Student: What surface of the target does this nanobody cover? The target is a DUF4174 domain-containing protein from Pedobacter, and the sequence may be one domain of it.
Target: MPILSLLIFVFSFGCYPPQFRDYREVILLAPHKEDATYIRQLQVLKADEKGLAERDIKLSTYFFDEGLPKEQLKLITKPHTFTIILLGKDGGEKYRSHQISSLNTLYKIIDVMPMRRAEMGK
Starting binder: EVQLQASGGGLVQAGGSLRLSCAASGRTGSLYTYAWFRQAPGKEREFVTAINWLFGSTSYTDSVKGRFTISRDNAKNTVYLEMNSLKPEDTAVYYCATEQPYLGKLLRRPEIYDYWGQGTQVTVSS

The two are predicted to dock like this:
């Protein structure tokens, strides 16, 4: 009877699951660096560097004309197409679009996440 | 493949100045964050400064604020560290590193950087 309680006790006091990152990731996939949708999406993101930094954002960009790294090939659902992807701190995909996404769209998704609410003291 | 070449180190008297360079080559087109780290003998590698040239923002560790300036030259794909008012405590091997733009406080952590240059030695004598 006490074995399950001991495992819970050890987990509660000493174990932090290693699956969590210290950052959220916004991934941009684009045909090439001169792609008009990509450039406009960057302008949207550049409008609030502070808000992105408060949310621990890593901004990763990959261009189809340069080839994607092997690990990133799994992100492709529509090749050669502008794509924005949001990953949570658990590494899980939370949002994907082939259209320009506003900061409000991204922040609404991030700010309701349990880890984000804890960061804000909520 | 990304390659970083750090250079410009040397021996200088306290109060002197040096400029370090970090030239980047290879597939660097989306690597917009560049950082300098340093490691003194017997110490852990520590954050010195970073620039995110996509946003034009910079970050400095407190001990170098007002003395060191990070800058970039996009045409040469080169990042510079201007070091003024050097102190013996600045003696270290200086490393440059790069990564995709990172906007959180964790940009100061060496483990977020996938690409590192060879170090350049800076020695500041009394």
């Amino acid at each position: 009877m006490p074995i399950l309680s001991l495992l819970i006790f050890v987990f509660s006091f000493g174990c932090y699951p290693p699956q969590f990152r210290d950052y959220r990731e916004v991934i941009l996939l684009a045909p090439h660096k001169e792609d008009a949708t990509y450039i406009r999406q960057l302008q949207v993101l550049k409008a609030d560097e502070k808000g992105l930094a408060e949310r621990d954002i890593k901004l990763s960009t990959y261009f189809f004309d340069e080839g994607l790294p092997k690990e990133q090939l799994k992100l492709i659902t529509k090749p050669h197409t502008f794509t924005i992807i949001l990953l949570g701190k658990d590494g899980g995909e939370k949002y994907r679009s082939h259209q320009i996404s506003s900061l409000n769209t991204l922040y609404k998704i991030i700010d309701v996440m349990p880890m984000r609410r804890a960061e804000m003291g909520k | 493949e990304v390659q970083l070449q750090a250079s410009g180190g040397g021996l200088v008297q306290a109060g002197g100045s040096l400029r370090l360079s970090c030239a980047a080559s290879g597939r660097t087109g989306s690597l917009y964050t560049y950082a300098w780290f340093r490691q003194a003998p017997g110490k852990e590698r520590e954050f010195v400064t970073a620039i995110n040239w996509l946003f034009g923002s910079t970050s400095y560790t407190d001990s170098v604020k007002g003395r060191f300036t990070i800058s970039r030259d996009n045409a040469k794909n080169t990042v510079y560290l201007e070091m003024n008012s050097l102190k013996p405590e600045d003696t270290a091997v200086y490393y440059c590193a790069t990564e995709q733009p990172y906007l959180g406080k964790l940009l100061r952590r060496p483990e977020i950087y996938d690409y590192w240059g060879q170090g350049t030695q800076v020695t500041v004598s009394s």

Tutor: It covers a strand, the helices beside it and some nearby loops. Everything here, structures and outcomes alike, is computed, not measured, so whether any version really binds is unknown. Numbering runs sequentially along each chain, not by an antibody scheme.

The helices offer a greasy patch, with the target's Leu42, Leu52 and Ala53 beside the charged Lys46 and Glu49. In the model, the binder's Phe55 and Leu103 sit there, Leu54 packs on Leu42 and bonds to Lys46 through its backbone, and Ser57 hydrogen-bonds to Glu49. Along the target's strand, the binder's Glu99 pairs with Lys58, Pro101 lies on Leu59, and Gln100 and Ser30 reach the backbone of Thr61. At the edges, the binder's Arg27 meets the target's Glu66 and Gly67, Tyr102 lies on Tyr23 and Lys58, and Leu106 touches Asp22.

Student: Start with Y102S and L106V. Tyr102 covers the target's Tyr23 and Lys58, and Leu106 rests on Asp22. What outcome for binding would you anticipate?

Tutor: A steep decline, by prediction. The variant has no reliable modelled placement, so its new contacts can't be read. Both replacements are smaller, which probably leaves this edge poorly covered, though the pair can't be separated. The starting design remains the reference.

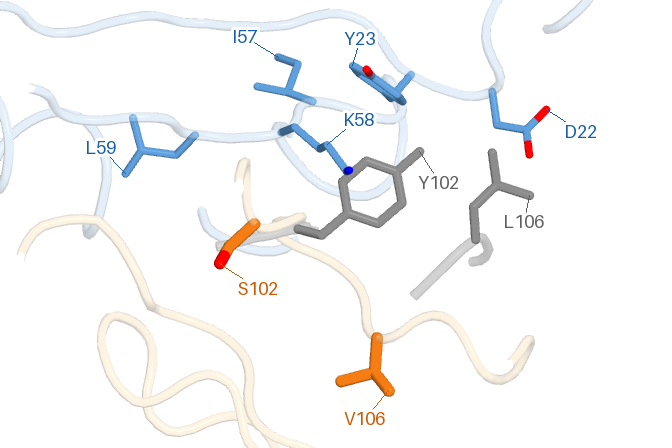
Y102S and L106V in close-up, with the old side chains gray, the new ones orange and the target's Asp22, Tyr23, Ile57, Lys58 and Leu59 blue. Only one of the repeated predictions is pictured each time, with dashes for its possible hydrogen bonds; the text follows the consensus of the predictions, so the two can differ.

Student: Next, L54P with L106D. Leu54 packs on the target's Leu42 and its backbone bonds to Lys46; Leu106 touches Asp22. Is that a variant I'd regret ordering?

Tutor: Probably; predicted binding gets much worse, and the reference stays. Again the model settles on no dependable arrangement. One plausible factor is charge: Asp106 would put a negative group near the target's own Asp22. Pro54 may contribute too.

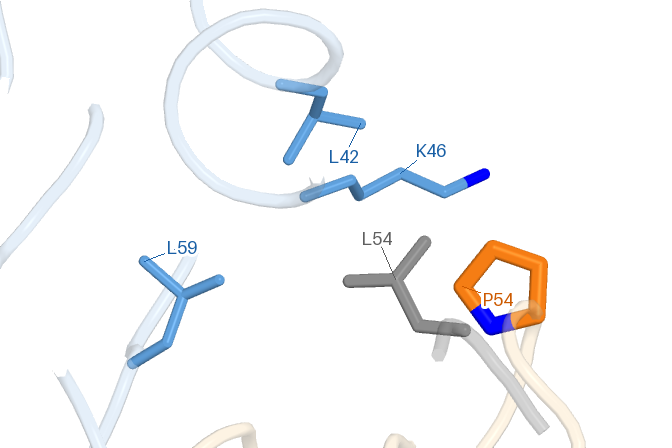
L54P in close-up, laid onto the earlier design's pose, with the target's Leu42, Lys46 and Leu59.

Student: Now F55L and L103G. Phe55 packs on the target's Lys46, Glu49, Leu52 and Leu59. Leu103 packs on Glu49, Leu52 and Ala53, and shares a backbone-to-backbone bond with Ile57. How does this change binding?

Tutor: It erodes it severely, according to the prediction, so the reference is unchanged. No trustworthy pose emerges to show new contacts. Both replacements remove nonpolar bulk, and glycine has no side chain at all, so the greasy patch is likely left underfilled.

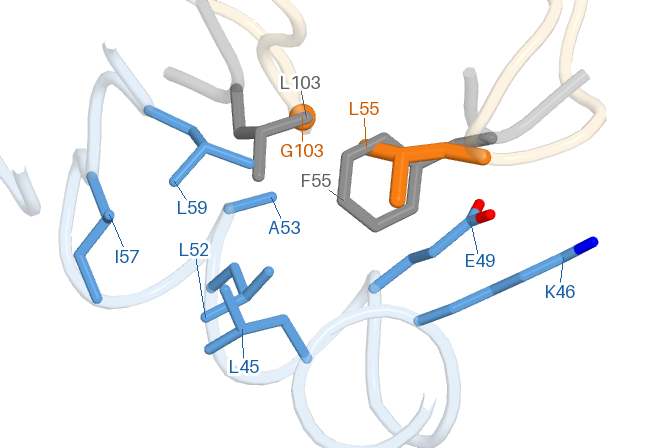
F55L and L103G in close-up, with the target's Leu45, Lys46, Glu49, Leu52, Ala53, Ile57 and Leu59.

Student: What about Y32L, F55Y and L103A together? Tyr32 only grazes the target's Tyr38, while Phe55 and Leu103 have the contacts just described. Does this weaken or strengthen the grip?

Tutor: It weakens it, and the predicted loss is large. The reference holds. The variant's contacts can't be read with any confidence. Ala103 is smaller than leucine and Tyr55 adds a polar hydroxyl, so a poorer match to the greasy patch is a fair inference, but three changes at once hide the share of each.

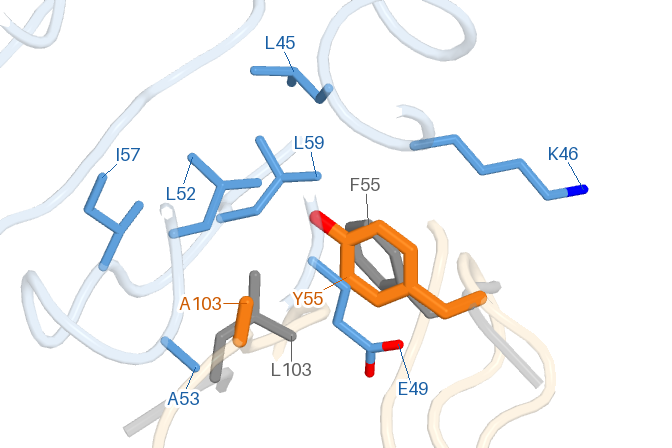
F55Y and L103A in close-up, with the target's Leu45, Lys46, Glu49, Leu52, Ala53, Ile57 and Leu59.

Student: Move to R27N and Q100L. The side chain of Arg27 hydrogen-bonds to the backbone of the target's Glu66 and Gly67 and packs on Glu66. Gln100 packs on Ser60, and its side chain bonds to the backbone of Thr61. What would you anticipate?

Tutor: A large predicted decline, leaving the reference as it was. The modelled position is too uncertain to interpret. Leucine can't hydrogen-bond through its side chain, so the link to Thr61 is probably lost; Asn27 is also shorter than arginine and uncharged.

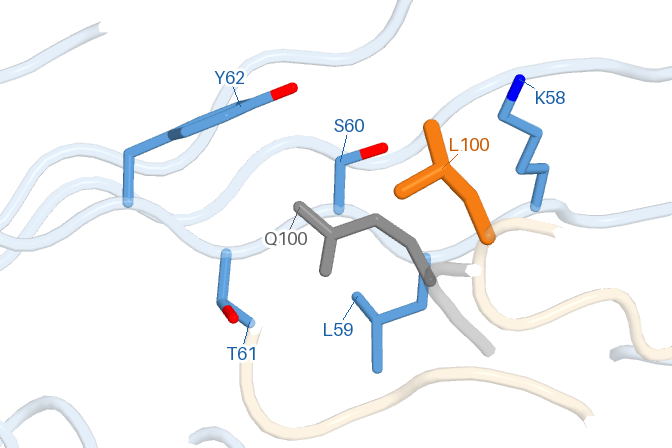
Q100L in close-up, with the target's Lys58, Leu59, Ser60, Thr61 and Tyr62.

Student: Then Y32S, F55W and S57M. Tyr32 grazes Tyr38, Phe55 packs on the target's helices and Leu59, and Ser57 hydrogen-bonds to Glu49. Would I regret ordering that one?

Tutor: Likely yes; binding is predicted to be far worse, and the reference doesn't move. There is no firm pose to read. Trp55 is bulkier than phenylalanine and may not fit the same space, while Met57 can't replace serine's hydrogen bond. Which matters more is open.

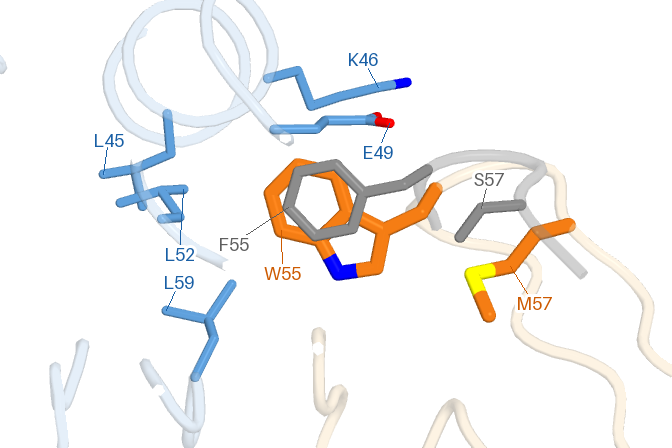
F55W and S57M in close-up, with the target's Leu45, Lys46, Glu49, Leu52 and Leu59.

Student: Consider G29W, E99V and Y102I. Gly29 has no steady contact, Glu99 forms a salt bridge with the target's Lys58, and Tyr102 packs on Tyr23 and Lys58. How does the trio change binding, briefly?

Tutor: It boosts it strongly, by prediction, and this variant becomes the reference. Ile102 still packs on the target's Tyr23 and Lys58, Val99 scarcely meets Lys58, and Trp29 finds no steady partner. Ser30 loses its contacts with Thr61, and the backbone bond from Leu54 to Lys46 goes too. The contacts don't explain the gain, nor which replacement brings it.

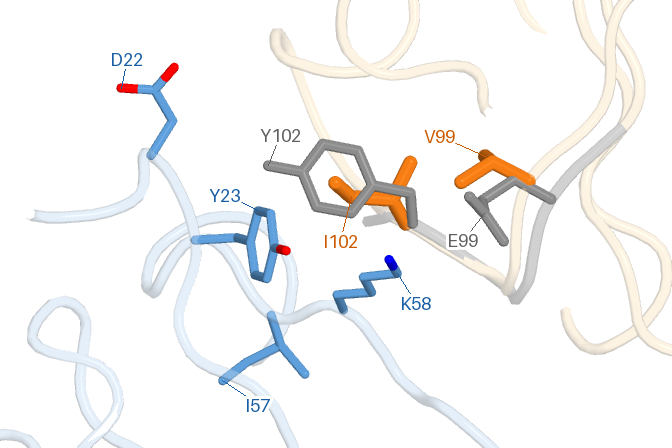
E99V and Y102I in close-up, with the target's Asp22, Tyr23, Ile57 and Lys58.

Student: On that new reference, try Y32Q and L54I. Tyr32 now has no steady contact, and Leu54 packs on the target's Leu42 and Lys46. Is the grip weaker or stronger?

Tutor: Stronger, with a plain predicted gain, so this becomes the reference. Ile54 keeps the packing on Leu42 and Lys46, as expected of a nonpolar side chain of equal size. Gln32 still touches nothing steadily. Elsewhere, the binder's Trp29 now packs on the target's Lys33, while Gln100 gives up packing on Lys58. The source of the gain isn't clear.

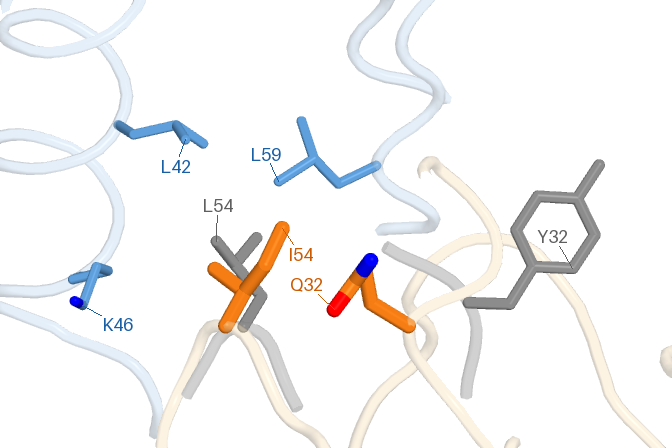
Y32Q and L54I in close-up, with the target's Leu42, Lys46 and Leu59.

Student: F55L comes back, this time with K105T. Phe55 packs on the target's Lys46, Glu49 and Leu52, and Lys105 forms a salt bridge with Asp56. What do you anticipate?

Tutor: A sharp decline in predicted binding; the reference stays. The model can't place this variant convincingly. Leu55 lacks the aromatic ring, and Thr105 has no charge to offer Asp56, so either loss could contribute.

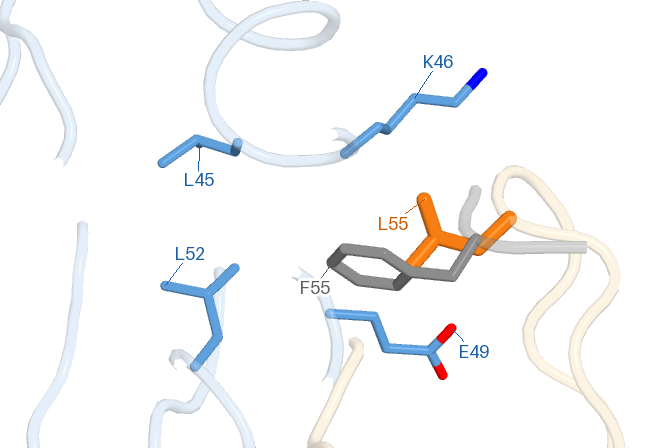
F55L in close-up, laid onto the earlier design's pose, with the target's Leu45, Lys46, Glu49 and Leu52.

Student: Now W29S and S57V. Trp29 packs on the target's Lys33, Tyr38 and Phe63, and Ser57 hydrogen-bonds to Glu49. Is this one to regret?

Tutor: No; it is predicted to bind better, a plain improvement, and it becomes the reference. Ser29 hydrogen-bonds to the target's Glu66, and Val57 packs on Glu49 instead of bonding to it. Ser30 regains its bond to the Thr61 backbone, and Phe55 packs on Leu59 again. A small polar residue plausibly suits the spot beside Glu66, but the two replacements share the credit.

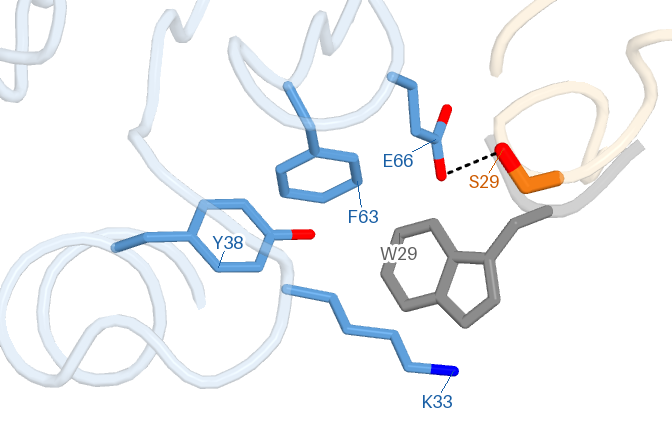
W29S in close-up, with the target's Lys33, Tyr38, Phe63 and Glu66.

Student: Take Q100L again, now with P101W. Gln100 packs on the target's Lys58 and Ser60 and bonds to the Thr61 backbone. Pro101 packs on Leu59 and shares a backbone-to-backbone bond with it. What happens?

Tutor: Predicted binding erodes badly, and the reference is kept. No pose is firm enough to describe. As before, Leu100 can't make glutamine's side-chain hydrogen bond; Trp101 is also much larger than proline and may crowd the strand.

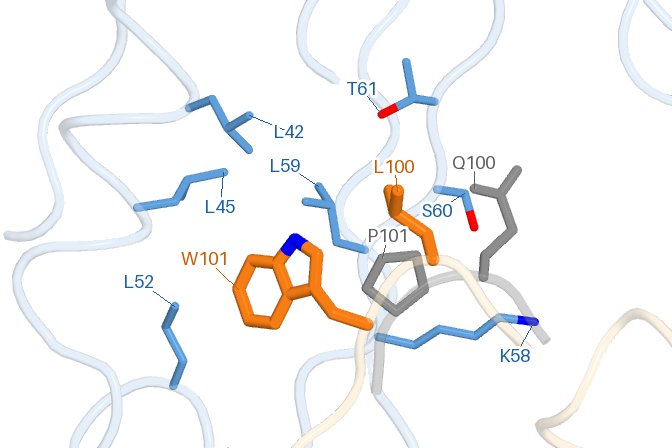
Q100L and P101W in close-up, with the target's Leu42, Leu45, Leu52, Lys58, Leu59, Ser60 and Thr61.

Student: Next, S29K with L103V. Ser29 hydrogen-bonds to the target's Glu66, and Leu103 packs on Glu49, Leu52 and Ala53. Does the binder hold more weakly or more strongly?

Tutor: More weakly, by a plain predicted margin, so the reference stands. Yet Lys29 gains salt bridges with the target's Asp65 and Glu66 and packs on Phe63, while Val103 touches the same residues as leucine did. Valine's smaller size may fill the patch less well, but the contacts don't settle it.

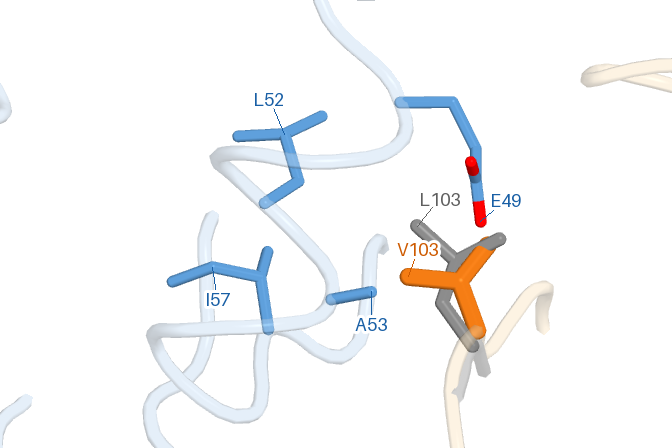
L103V in close-up, with the target's Glu49, Leu52, Ala53 and Ile57.

Student: What of P101V and L106R? Pro101 has its packing and backbone bond at Leu59, and Leu106 packs on the target's Asp22, Tyr23 and Asp56. What would you expect?

Tutor: A large predicted decline; the reference remains. Val101 keeps both contacts with Leu59. Arg106 hydrogen-bonds to the backbone of Asp22 and Asp56 and forms a salt bridge with Asp56, but the binder's Lys105 loses its own salt bridge there, and Ile112 comes off Tyr23. The new charge pairing seems to replace an old one rather than add to it, which may not account for so large a drop.

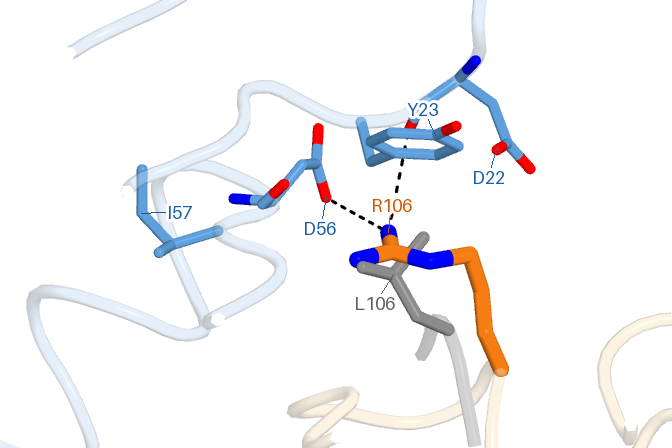
L106R in close-up, with the target's Asp22, Tyr23, Asp56 and Ile57.

Student: Now S29G, V57S and I102F. Ser29 bonds to the target's Glu66, Val57 packs on Glu49, and Ile102 packs on Lys58. Would I regret this variant?

Tutor: Probably; predicted binding is far worse, and the reference doesn't change. Gly29 has no side chain to bond with and only skims Glu66. Ser57 hydrogen-bonds to Glu49, and Phe102 packs on both Tyr23 and Lys58, but the binder's Ile54 loses Lys46. Those contacts alone don't explain the size of the fall.

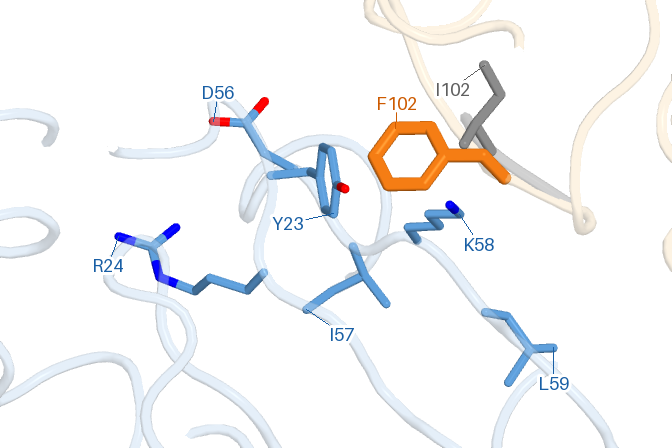
I102F in close-up, with the target's Tyr23, Arg24, Asp56, Ile57, Lys58 and Leu59.

Student: And V57Y with L103W? Val57 packs on the target's Glu49, and Leu103 on Glu49, Leu52 and Ala53. How does binding change?

Tutor: It is predicted to get worse, plainly though not drastically, and the reference stays. Tyr57 still packs on Glu49. Trp103 adds a hydrogen bond to Glu49 and packing on Ile57 and Leu59, but Phe55 loses Leu52 and Leu59. The larger tryptophan probably displaces Phe55 from part of the greasy patch.

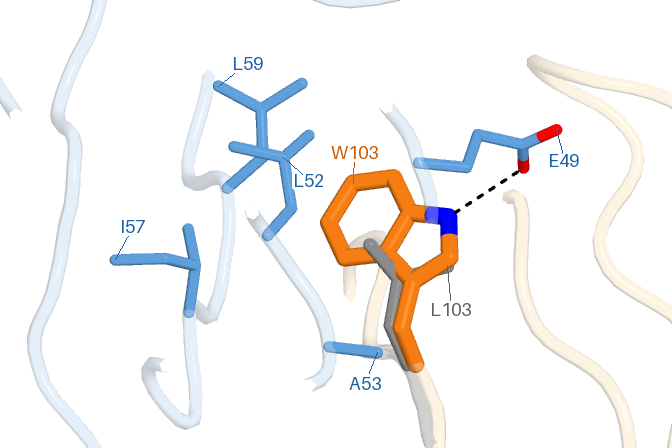
L103W in close-up, with the target's Glu49, Leu52, Ala53, Ile57 and Leu59.

Student: Which design comes out on top?

Tutor: The variant that brought in W29S and S57V. Relative to the start it carries G29S, Y32Q, L54I, S57V, E99V and Y102I, and its predicted binding is far better.
Best design: EVQLQASGGGLVQAGGSLRLSCAASGRTSSLQTYAWFRQAPGKEREFVTAINWIFGVTSYTDSVKGRFTISRDNAKNTVYLEMNSLKPEDTAVYYCATVQPILGKLLRRPEIYDYWGQGTQVTVSS

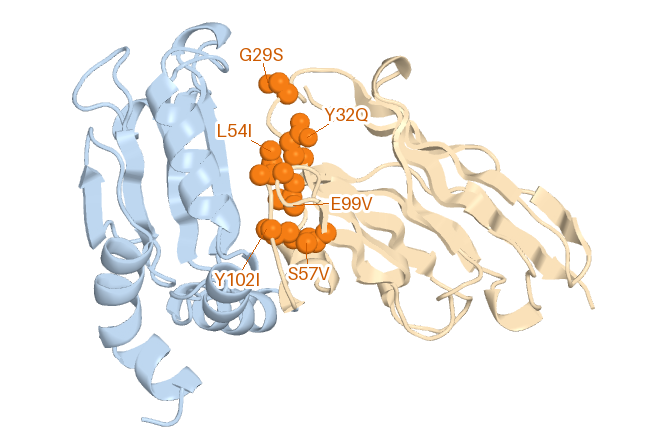
The whole final complex, with the target pale blue, the binder pale orange and the side chains that differ from the start shown as orange spheres.

Student: So what does this target want from a binder?

Tutor: The predictions favor a nonpolar core against the target's helices. They favor phenylalanine at 55, where leucine, tyrosine and tryptophan all appear in much weaker variants, and leucine at 103, where both smaller and larger residues appear in weaker ones. At 54, leucine or isoleucine fits; proline appears only in a failing pair.

Along the strand, they favor glutamine at 100, able to bond to the Thr61 backbone, and proline at 101. Near Asp22 and Tyr23, they favor leucine at 106 and isoleucine at 102. Serine at 29 and valine at 57 belong to the best design, but their separate effects are unknown. Arg27 and Lys105 suit their acidic or polar surroundings, though each is replaced only once, alongside another change. Position 32 has little contact, so it teaches little.

What to avoid is shrinking or overfilling the greasy patch, putting a negative charge near Asp22, and trading the side chain at 100 for a nonpolar one. Nor should added contacts be trusted alone: Lys29, Arg106 and Trp103 all gain some, in variants predicted to bind worse. Nearly every lesson comes from replacements made together, so each is a lead for single-change tests, not a settled rule.